# Design review: an antibody Fv against an HMA domain

The target is an HMA domain-containing protein from Pseudomonadota: MQTYKIDNMTCGHCAGAVQKAILSVDPQATIKVDLGNREVSVETVAGAGPIADALRAAGYESRAL

The starting binder is an antibody Fv: VH: EVQLVQSGGGLVKPGGSLRLSCAASGITLSDYEMSWVRQAPGKGLEWVSVIDTDGETFYADSVKGRFTISRDNSKNTLYLQMNSLRAEDTAVYYCARGIFDDDRGYWFDYWGQGTLVTVSS VL: DIQMTQSPSSLSASVGDRVTITCRASQSISYWLNWYQQKPGKAPKLLIYAISNLQSGVPSRFSGSGSETEFTLTISSLHPDDFATYYCQQGGGGSYDTFGQGTKVEIK

The predicted pose of the binder on its target:
């Protein structure tokens, strides 16, 4: 499971958009949101690169922790 | 008892403006994400806009640049300023309180009674 | 965007019948599907949040289930008060708050 910090994930709307972006890469991904820390944890067979690219395309710059 | 009481609708020509109001009692609006959701006649529900607890705002693409959501904390009232109105904006507009949970997602648990906006030449 | 497709678009049933409404998502979703009831001229009312959680004050004859792309709302024994249109909603927030097209339940 890889955790990403997403500094502009500030609300429930944002969390949903982040989830949608990750699922567009891997529909089977398991996603846990931590809105308070602005983090998302992803269990996926996809690489971190494609996940980060999808997040950036949705407007959510991320960094792997 | 939580109540969301709406006002400000009506008939307006294309290109015109309206401001919708949603006055709350029983809750403090600034503690919640508050949204506008609309329903065109005979159609389903479409999310329009949200303001979060920090005052950040987000909009559906169909209204970006034309609509502005805002909140007056001293009056405990949510607003939707609608400019450059088009016929396709004709709908009943609802204000709704959003609830987010990390494990359960996002839903709307309280809704205002709705305000009709008609945009007609 | 995630599209939510409901079936059937309408149905007629008798008081006491078991009614099932299906909502399909175009992409897999997790715990974020909600159900609303709307009566003519009234605002939507939350029934079920996060797939299967019954909102306070909602009768226990309502239940929800499903996973990934397919979700159901069940009314175990239809009451006259249940005549309404029902909407599913993917609860992603903001521009991703996609509602289904609705299912109208008519009582015979």
């Amino acid at each position: 499971m890889q955790t990403y910090k997403i500094d502009n994930m500030t609300c429930g709307h944002c969390a949903g958009a982040v989830q949608k972006a990750i699922l567009s890469v891997d529909p089977q991904a398991t996603i846990k949101v931590d809105l308070g820390n602005r983090e998302v944890s992803v269990e996926t067979v996809a690489g971190a690169g494609p996940i980060a690219d999808a997040l950036r395309a949705a407007g959510y710059e991320s960094r792997a922790l | 008892e939580v109540q969301l009481v709406q006002s400000g609708g009506g008939l307006v020509k294309p290109g015109g403006s309206l401001r919708l109001s949603c006055a709350a009692s029983g809750i403090t609006l600034s503690d919640y994400e508050m949204s506008w959701v609309r329903q065109a006649p005979g159609k389903g529900l479409e999310w329009v806009s949200v303001i979060d607890t920090d005052g950040e705002t987000f909009y559906a693409d169909s209204v970006k640049g034309r609509f502005t959501i805002s909140r007056d904390n001293s009056k405990n009232t949510l607003y939707l300023q609608m400019n450059s109105l088009r016929a396709e904006d004709t709908a009943v507009y609802y204000c709704a309180r959003g609830i987010f949970d990390d494990d359960r997602g996002y839903w709307f648990d309280y809704w205002g009674q709705g305000t009709l906006v008609t945009v007609s030449s | 965007d995630i599209q939510m497709t409901q079936s059937p678009s309408s149905l007629s049933a008798s008081v006491g019948d078991r009614v099932t409404i299906t909502c399909r998502a175009s992409q897999s979703i997790s715990y974020w599907l909600n159900w609303y009831q709307q009566k003519p001229g009234k605002a939507p009312k939350l029934l079920i949040y996060a797939i299967s959680n019954l909102q306070s004050g909602v009768p226990s004859r309502f239940s929800g289930s499903g996973s990934e792309t397919e979700f159901t709302l069940t009314i175990s024994s239809l009451h006259p008060d249940d005549f309404a249109t029902y909407y599913c909603q993917q609860g992603g927030g903001g521009s991703y708050d996609t509602f289904g097209q609705g299912t109208k339940v008519e009582i015979k």

The site centres on the target's Cys11-Gly12-His13-Cys14 motif, where a loop enters a helix. It continues along that helix to Gln19 and Lys20, and across to Val33, Asp34 and Leu35. Binder residues are marked HC (heavy chain) or LC (light chain), and unmarked residues belong to the target. Numbering is sequential along each chain.

All structures and outcomes here are computed, and none has been tested experimentally. Each variant is built on and compared with the template, the best design up to that point.

## The CDR3 loops and their neighbours

The first variant combines HC Tyr106 to Arg with LC Tyr31 to Phe. HC Tyr106 rests against Gly12, while LC Tyr31 has no consistent contact. If these changes were made, binding would probably be compromised, so the starting design remains the template. The variant has no reliable placement on the target. A flat ring may suit the exposed glycine backbone better than a flexible, charged chain, but either change could be responsible.

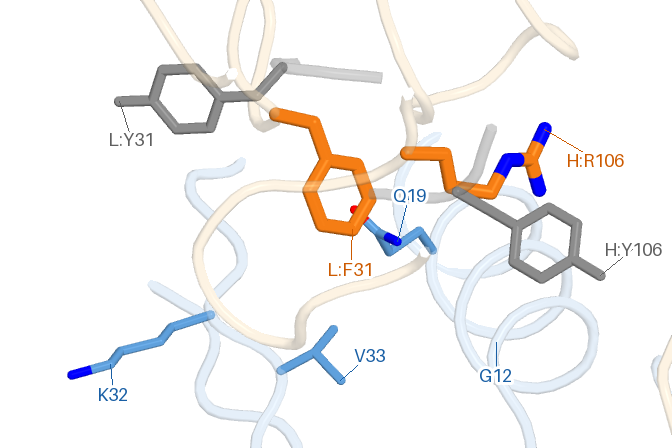
HC Tyr106 to Arg and LC Tyr31 to Phe with Gly12, Gln19, Lys32 and Val33; old side chains are gray, new ones orange and target residues blue. Throughout, dashed lines are the polar contacts of just the one model drawn; the text counts only contacts that most of the models share.

Next, HC Asp52 to Leu is paired with HC Asp102 to Gly. HC Asp52 touches Cys11. HC Asp102 lies against Val33 and the like-charged Asp34, and hydrogen-bonds to the Leu35 backbone. The pair decreases the binder's predicted affinity and is dropped. With no trustworthy pose, the cause is uncertain. Glycine removes a possible repulsion, but it also gives up side-chain contacts and may loosen the loop.

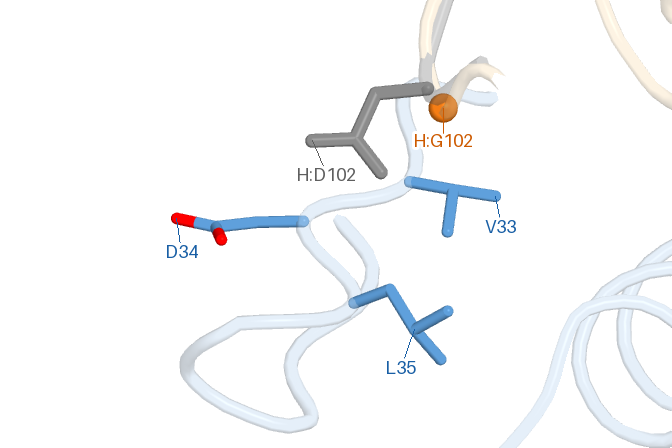
HC Asp102 to Gly with Val33, Asp34 and Leu35, the variant overlaid on the template's pose.

Consider HC Phe100 to Tyr together with LC Gly93 to Asn. HC Phe100 sits among Gly12, Ala15, Val33 and Leu35, and the LC Gly93 backbone hydrogen-bonds to His13. The pair helps predicted binding greatly and becomes the template. HC Tyr100 keeps the ring's contacts except Val33, while LC Asn93 meets Leu23 instead of His13. That shift suggests the LC loop sits differently, though the contacts neither explain so large a gain nor assign it to one change.

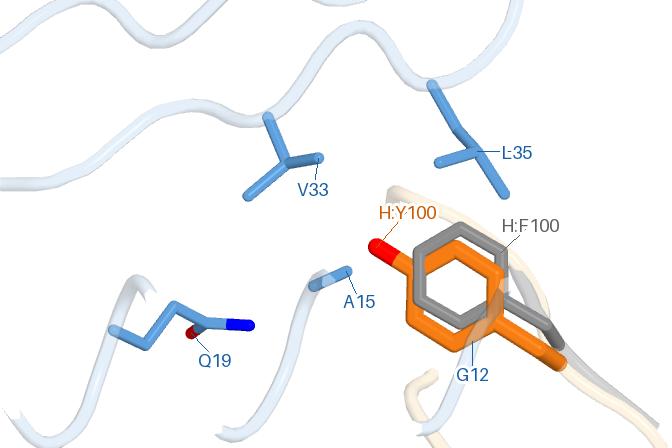
HC Phe100 to Tyr with Gly12, Ala15, Gln19, Val33 and Leu35.

LC Tyr96 to His changes a residue that, in this template, touches Gly12 and His13 and hydrogen-bonds to the backbone of Gly12 and Gly16. Carrying it, the binder is impaired in modelled binding, and the tyrosine stays. LC His96 makes no lasting contact, probably because its shorter side chain cannot reach the helix as the tyrosine hydroxyl does.

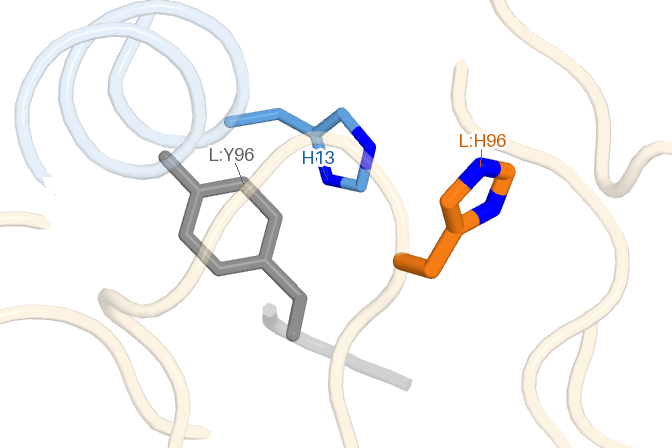
LC Tyr96 to His with His13, the template overlaid on the variant's pose.

## The HC face around Cys11 and His13

HC Glu56 to Arg replaces a CDR2 residue with no regular target contact. This variant is predicted to be affinity-enhancing and becomes the template. HC Arg56 hydrogen-bonds to the Asn8 backbone. The likely advantage is a long side chain that can donate a hydrogen bond to a carbonyl, which glutamate cannot do.

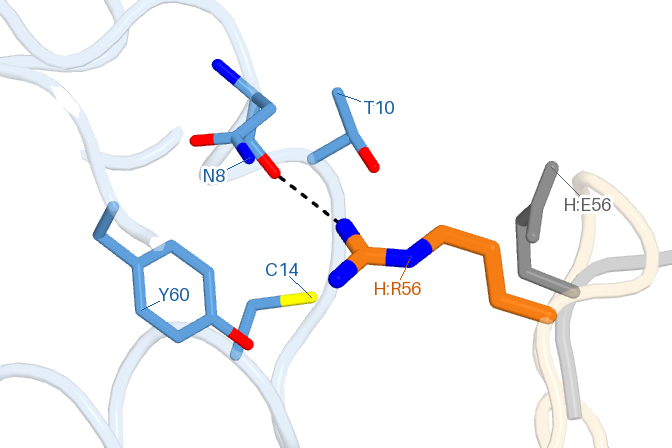
HC Glu56 to Arg with Asn8, Thr10, Cys14 and Tyr60.

HC Tyr100 to Asn removes the ring lying against Gly12, Ala15 and Leu35. Once this change is made, the computed interaction is severely undermined, and the template stands. No dependable pose emerges. Since phenylalanine and tyrosine both fit here, this small nonpolar patch appears to need a broad ring that asparagine cannot supply.

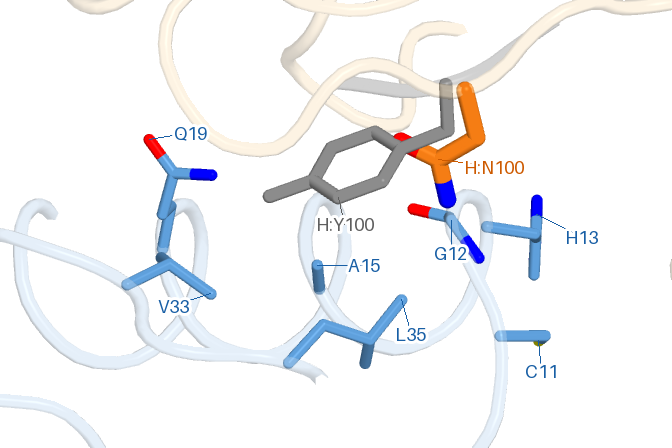
HC Tyr100 to Asn with Gly12, Ala15, Val33, Leu35 and nearby residues, the variant overlaid on the template's pose.

HC Glu33 to Tyr comes with HC Phe58 to Leu. HC Glu33 touches Cys11 and Gly12 and hydrogen-bonds to the backbone of Gly12 and His13, while HC Phe58 covers His13 and Cys14. With both changes, binding would probably be badly compromised, so neither is kept. The model cannot place this variant with confidence. A carboxylate suits the free backbone NH groups at the start of a helix, so losing it is a plausible cause, but the lost HC Phe58 ring may matter too.

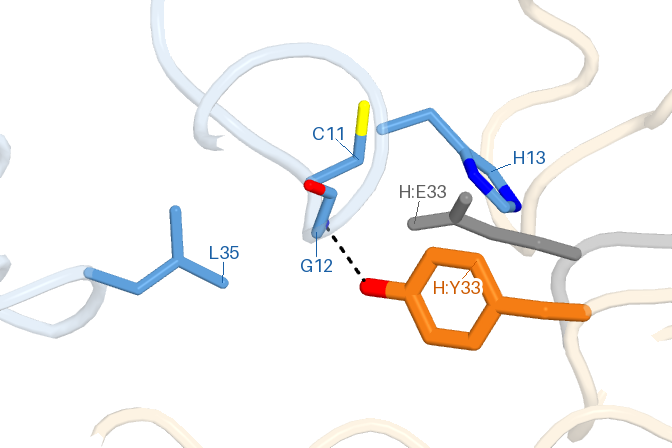
HC Glu33 to Tyr with Cys11, Gly12, His13 and Leu35.

HC Val50 to Ile and HC Asp52 to Glu each add a carbon, to residues touching His13 and Cys11 respectively. Together they sharply decrease predicted affinity and are set aside. Both contacts survive, and HC Glu52 also reaches His13. Crowding around the motif is a possible reason, although the contacts alone do not show it.

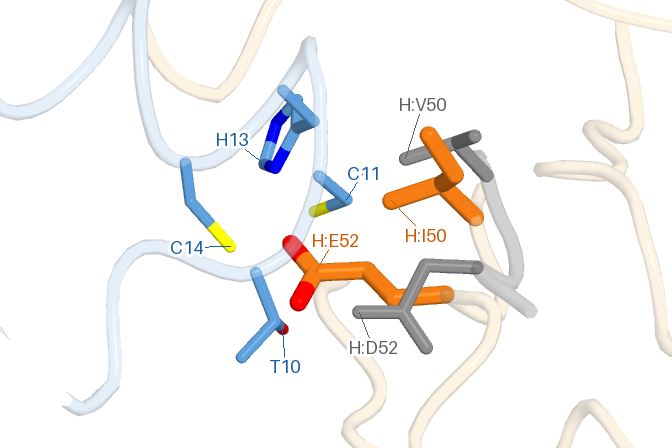
HC Asp52 to Glu and HC Val50 to Ile with Thr10, Cys11, His13 and Cys14.

Now take HC Val50 to Pro with HC Asp54 to Glu. HC Val50 touches His13, and HC Asp54 hydrogen-bonds to Thr10. The pair hurts modelled binding heavily, leaving the template as it is. HC Pro50 still meets His13, but HC Glu54 only grazes Thr10. Proline may distort its strand, the longer acid may be poorly placed for the hydrogen bond, or both.

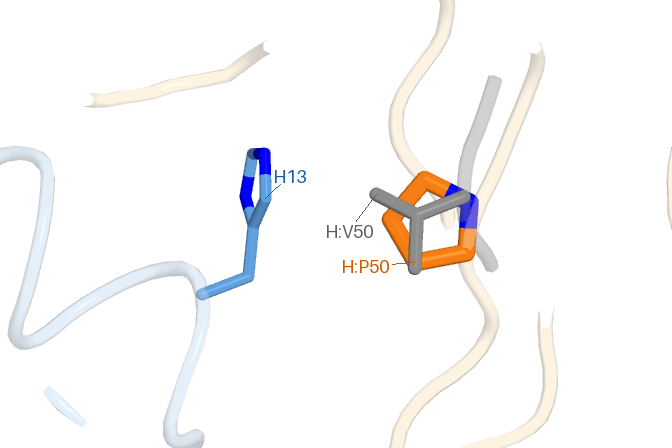
HC Val50 to Pro with His13.

HC Asp52 to Ala and HC Arg56 to Ser shorten the side chains that contact Cys11 and the Asn8 backbone. Carrying both, the binder is predicted to be much impaired, and the variant is discarded. HC Ala52 retains Cys11, but HC Ser56 has no stable contact, and HC Tyr106 loses Gly12. The missing arginine hydrogen bond is the likelier cause, though this pair cannot establish that.

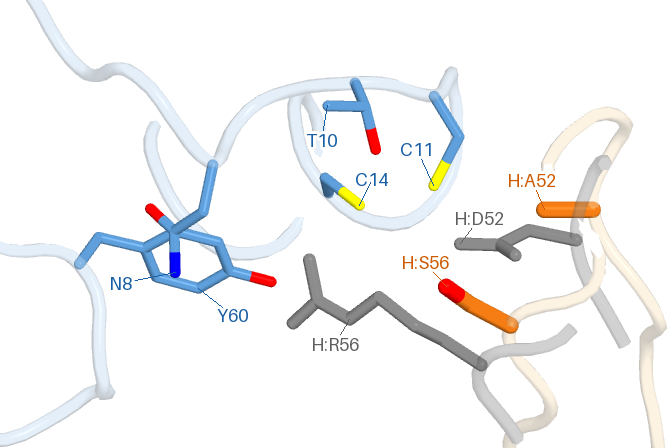
HC Arg56 to Ser and HC Asp52 to Ala with Asn8, Thr10, Cys11, Cys14 and Tyr60.

## Across the HC and LC loops

HC Arg104 to Lys is combined with LC Asn93 to Gly, a return to the starting residue. HC Arg104 has no persistent contact, and LC Asn93 by now only brushes Gly16, Lys20 and Leu23. The variant is computed to be affinity-enhancing and becomes the template. HC Lys104 also stays clear of the target, while LC Gly93 lightly touches His13. Glycine may let the loop settle against the helix, but the changes are not separated. The result also suggests that the earlier gain owed more to HC Tyr100 than to LC Asn93.

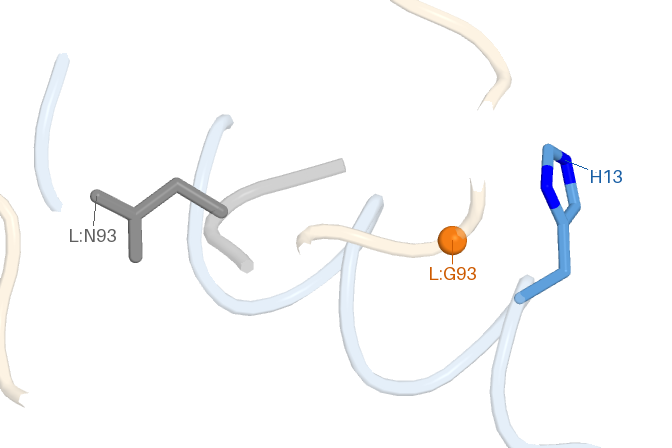
LC Asn93 to Gly with His13, the template overlaid on the variant's pose.

HC Arg56 to Lys is paired with HC Asp102 to Ile. HC Arg56 here hydrogen-bonds to Thr10 as well as the Asn8 backbone, and HC Asp102 holds its place against Val33, Asp34 and Leu35. Once both are replaced, the predicted interaction is greatly undermined, and neither change carries forward. The pose is too uncertain to read. Lysine keeps the charge but lacks arginine's forked set of donors, and isoleucine has no side-chain group for hydrogen bonding, so either could account for the loss.

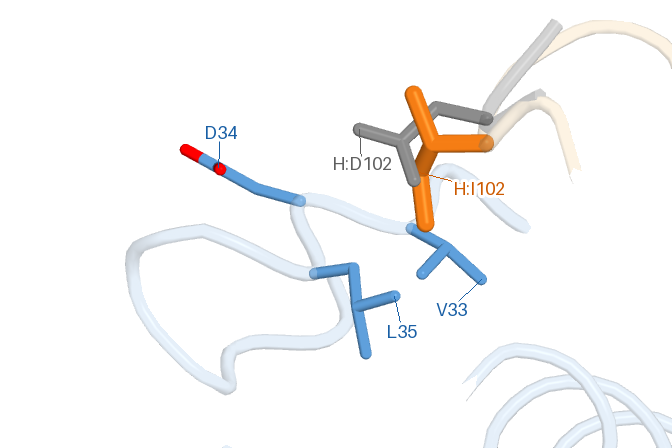
HC Asp102 to Ile with Val33, Asp34 and Leu35, the variant overlaid on the template's pose.

HC Asp52 to Ala is then made alone, at the Cys11 contact. Binding would probably be about the same, and the template is retained. HC Ala52 still touches Cys11, and HC Asp54 picks up a hydrogen bond to Thr10. The carboxylate at HC position 52 thus seems dispensable, which points to HC Arg56 to Ser as the costly half of the earlier pair.

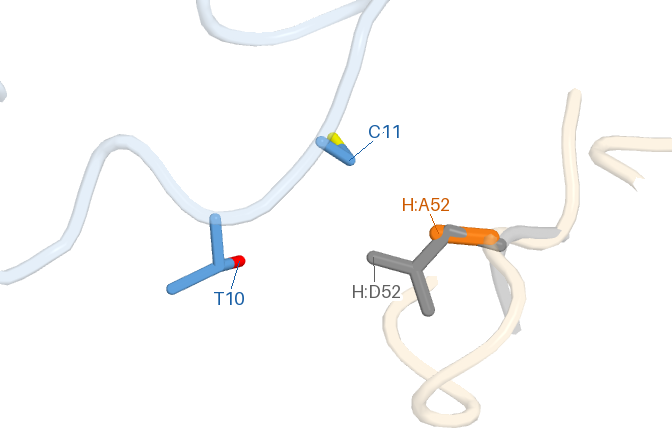
HC Asp52 to Ala with Thr10 and Cys11.

Another variant joins HC Asp52 to Ala with LC Ser30 to Gly. HC Asp52 touches Cys11, while LC Ser30 has no firm contact in this template. The pair increases predicted affinity and becomes the template. HC Ala52 keeps Cys11, HC Asp54 again bonds to Thr10, and LC Gly30 skims Gln19 and Leu23. LC Ile2 gains contact with Lys20 and LC Ser28 with Pro27, although LC Asp1 loses its salt bridge to Lys20. Since the alanine alone is neutral, the glycine probably supplies the gain, perhaps by letting LC CDR1 lie closer to the helix.

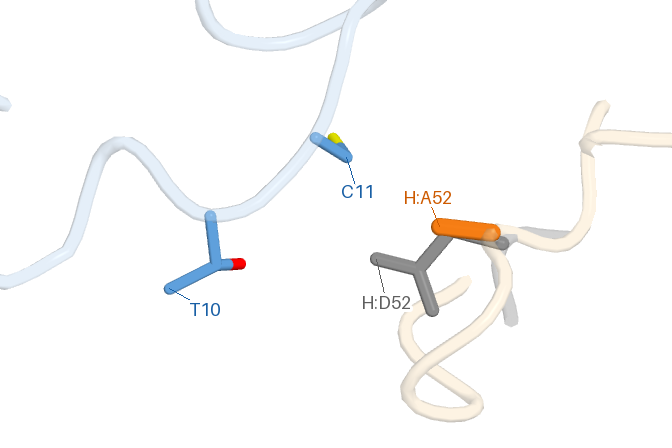
HC Asp52 to Ala with Thr10 and Cys11.

Consider LC Ser52 to Asp, at a CDR2 position that does not engage the target. It makes little difference to modelled binding and is not adopted. LC Asp52 is likewise out of contact, which probably explains the result, and a new touch between LC Ser28 and Leu23 brings no evident benefit.

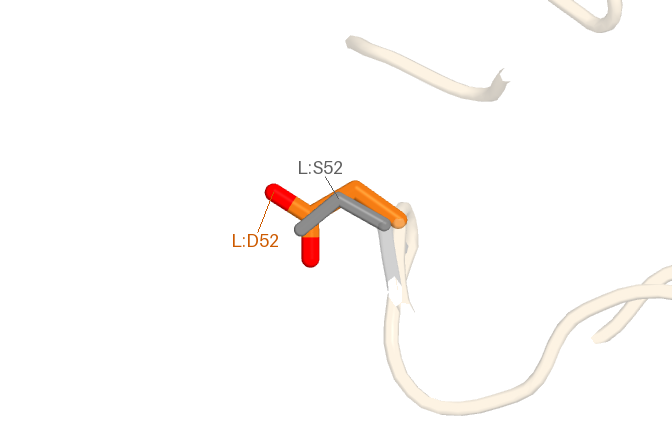
LC Ser52 to Asp, with no target residue close enough to be drawn.

## The interface as a whole

The best design carries HC Asp52 to Ala, HC Glu56 to Arg, HC Phe100 to Tyr, HC Arg104 to Lys and LC Ser30 to Gly. It is predicted to bind far better than the start, with a confidently modelled interface.

Its sequence is: VH: EVQLVQSGGGLVKPGGSLRLSCAASGITLSDYEMSWVRQAPGKGLEWVSVIATDGRTFYADSVKGRFTISRDNSKNTLYLQMNSLRAEDTAVYYCARGIYDDDKGYWFDYWGQGTLVTVSS VL: DIQMTQSPSSLSASVGDRVTITCRASQSIGYWLNWYQQKPGKAPKLLIYAISNLQSGVPSRFSGSGSETEFTLTISSLHPDDFATYYCQQGGGGSYDTFGQGTKVEIK

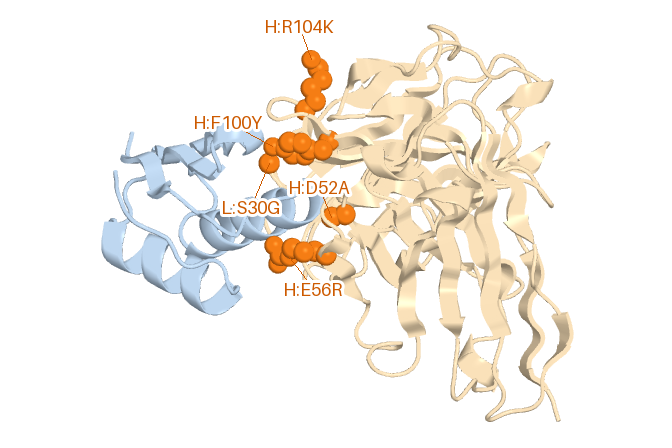
The final complex, with the target pale blue, the binder pale orange and side chains that differ from the start as orange spheres.

The predictions favor an aromatic ring at HC position 100, preferably tyrosine, over Gly12, Ala15 and Leu35, and arginine at HC position 56 to reach Asn8 and Thr10. They also favor LC Tyr96 over histidine. Around the motif, the best model uses the HC Glu33 carboxylate on the helix backbone, HC Asp54 on Thr10, compact residues at HC positions 50 and 52, and the rings of HC Trp47, HC Phe58 and HC Tyr106. At the neighbouring strand, HC Asp102 bonds to the Leu35 backbone and HC Asp103 pairs with Lys32.

Along the helix, the predictions lean toward glycine at LC positions 30 and 93. LC Trp32 covers Ala15, Gly16 and Gln19, while LC Gln90 and the backbone of LC Gly91 and LC Gly92 hydrogen-bond to Lys20.

On this evidence, avoid a small polar residue at HC position 100 and shorter side chains at HC position 56. Be wary of added bulk beside Cys11 and His13, proline at HC position 50, and replacing HC Glu33 or HC Asp102 (despite the latter's closeness to Asp34), though these cautions rest only on paired changes.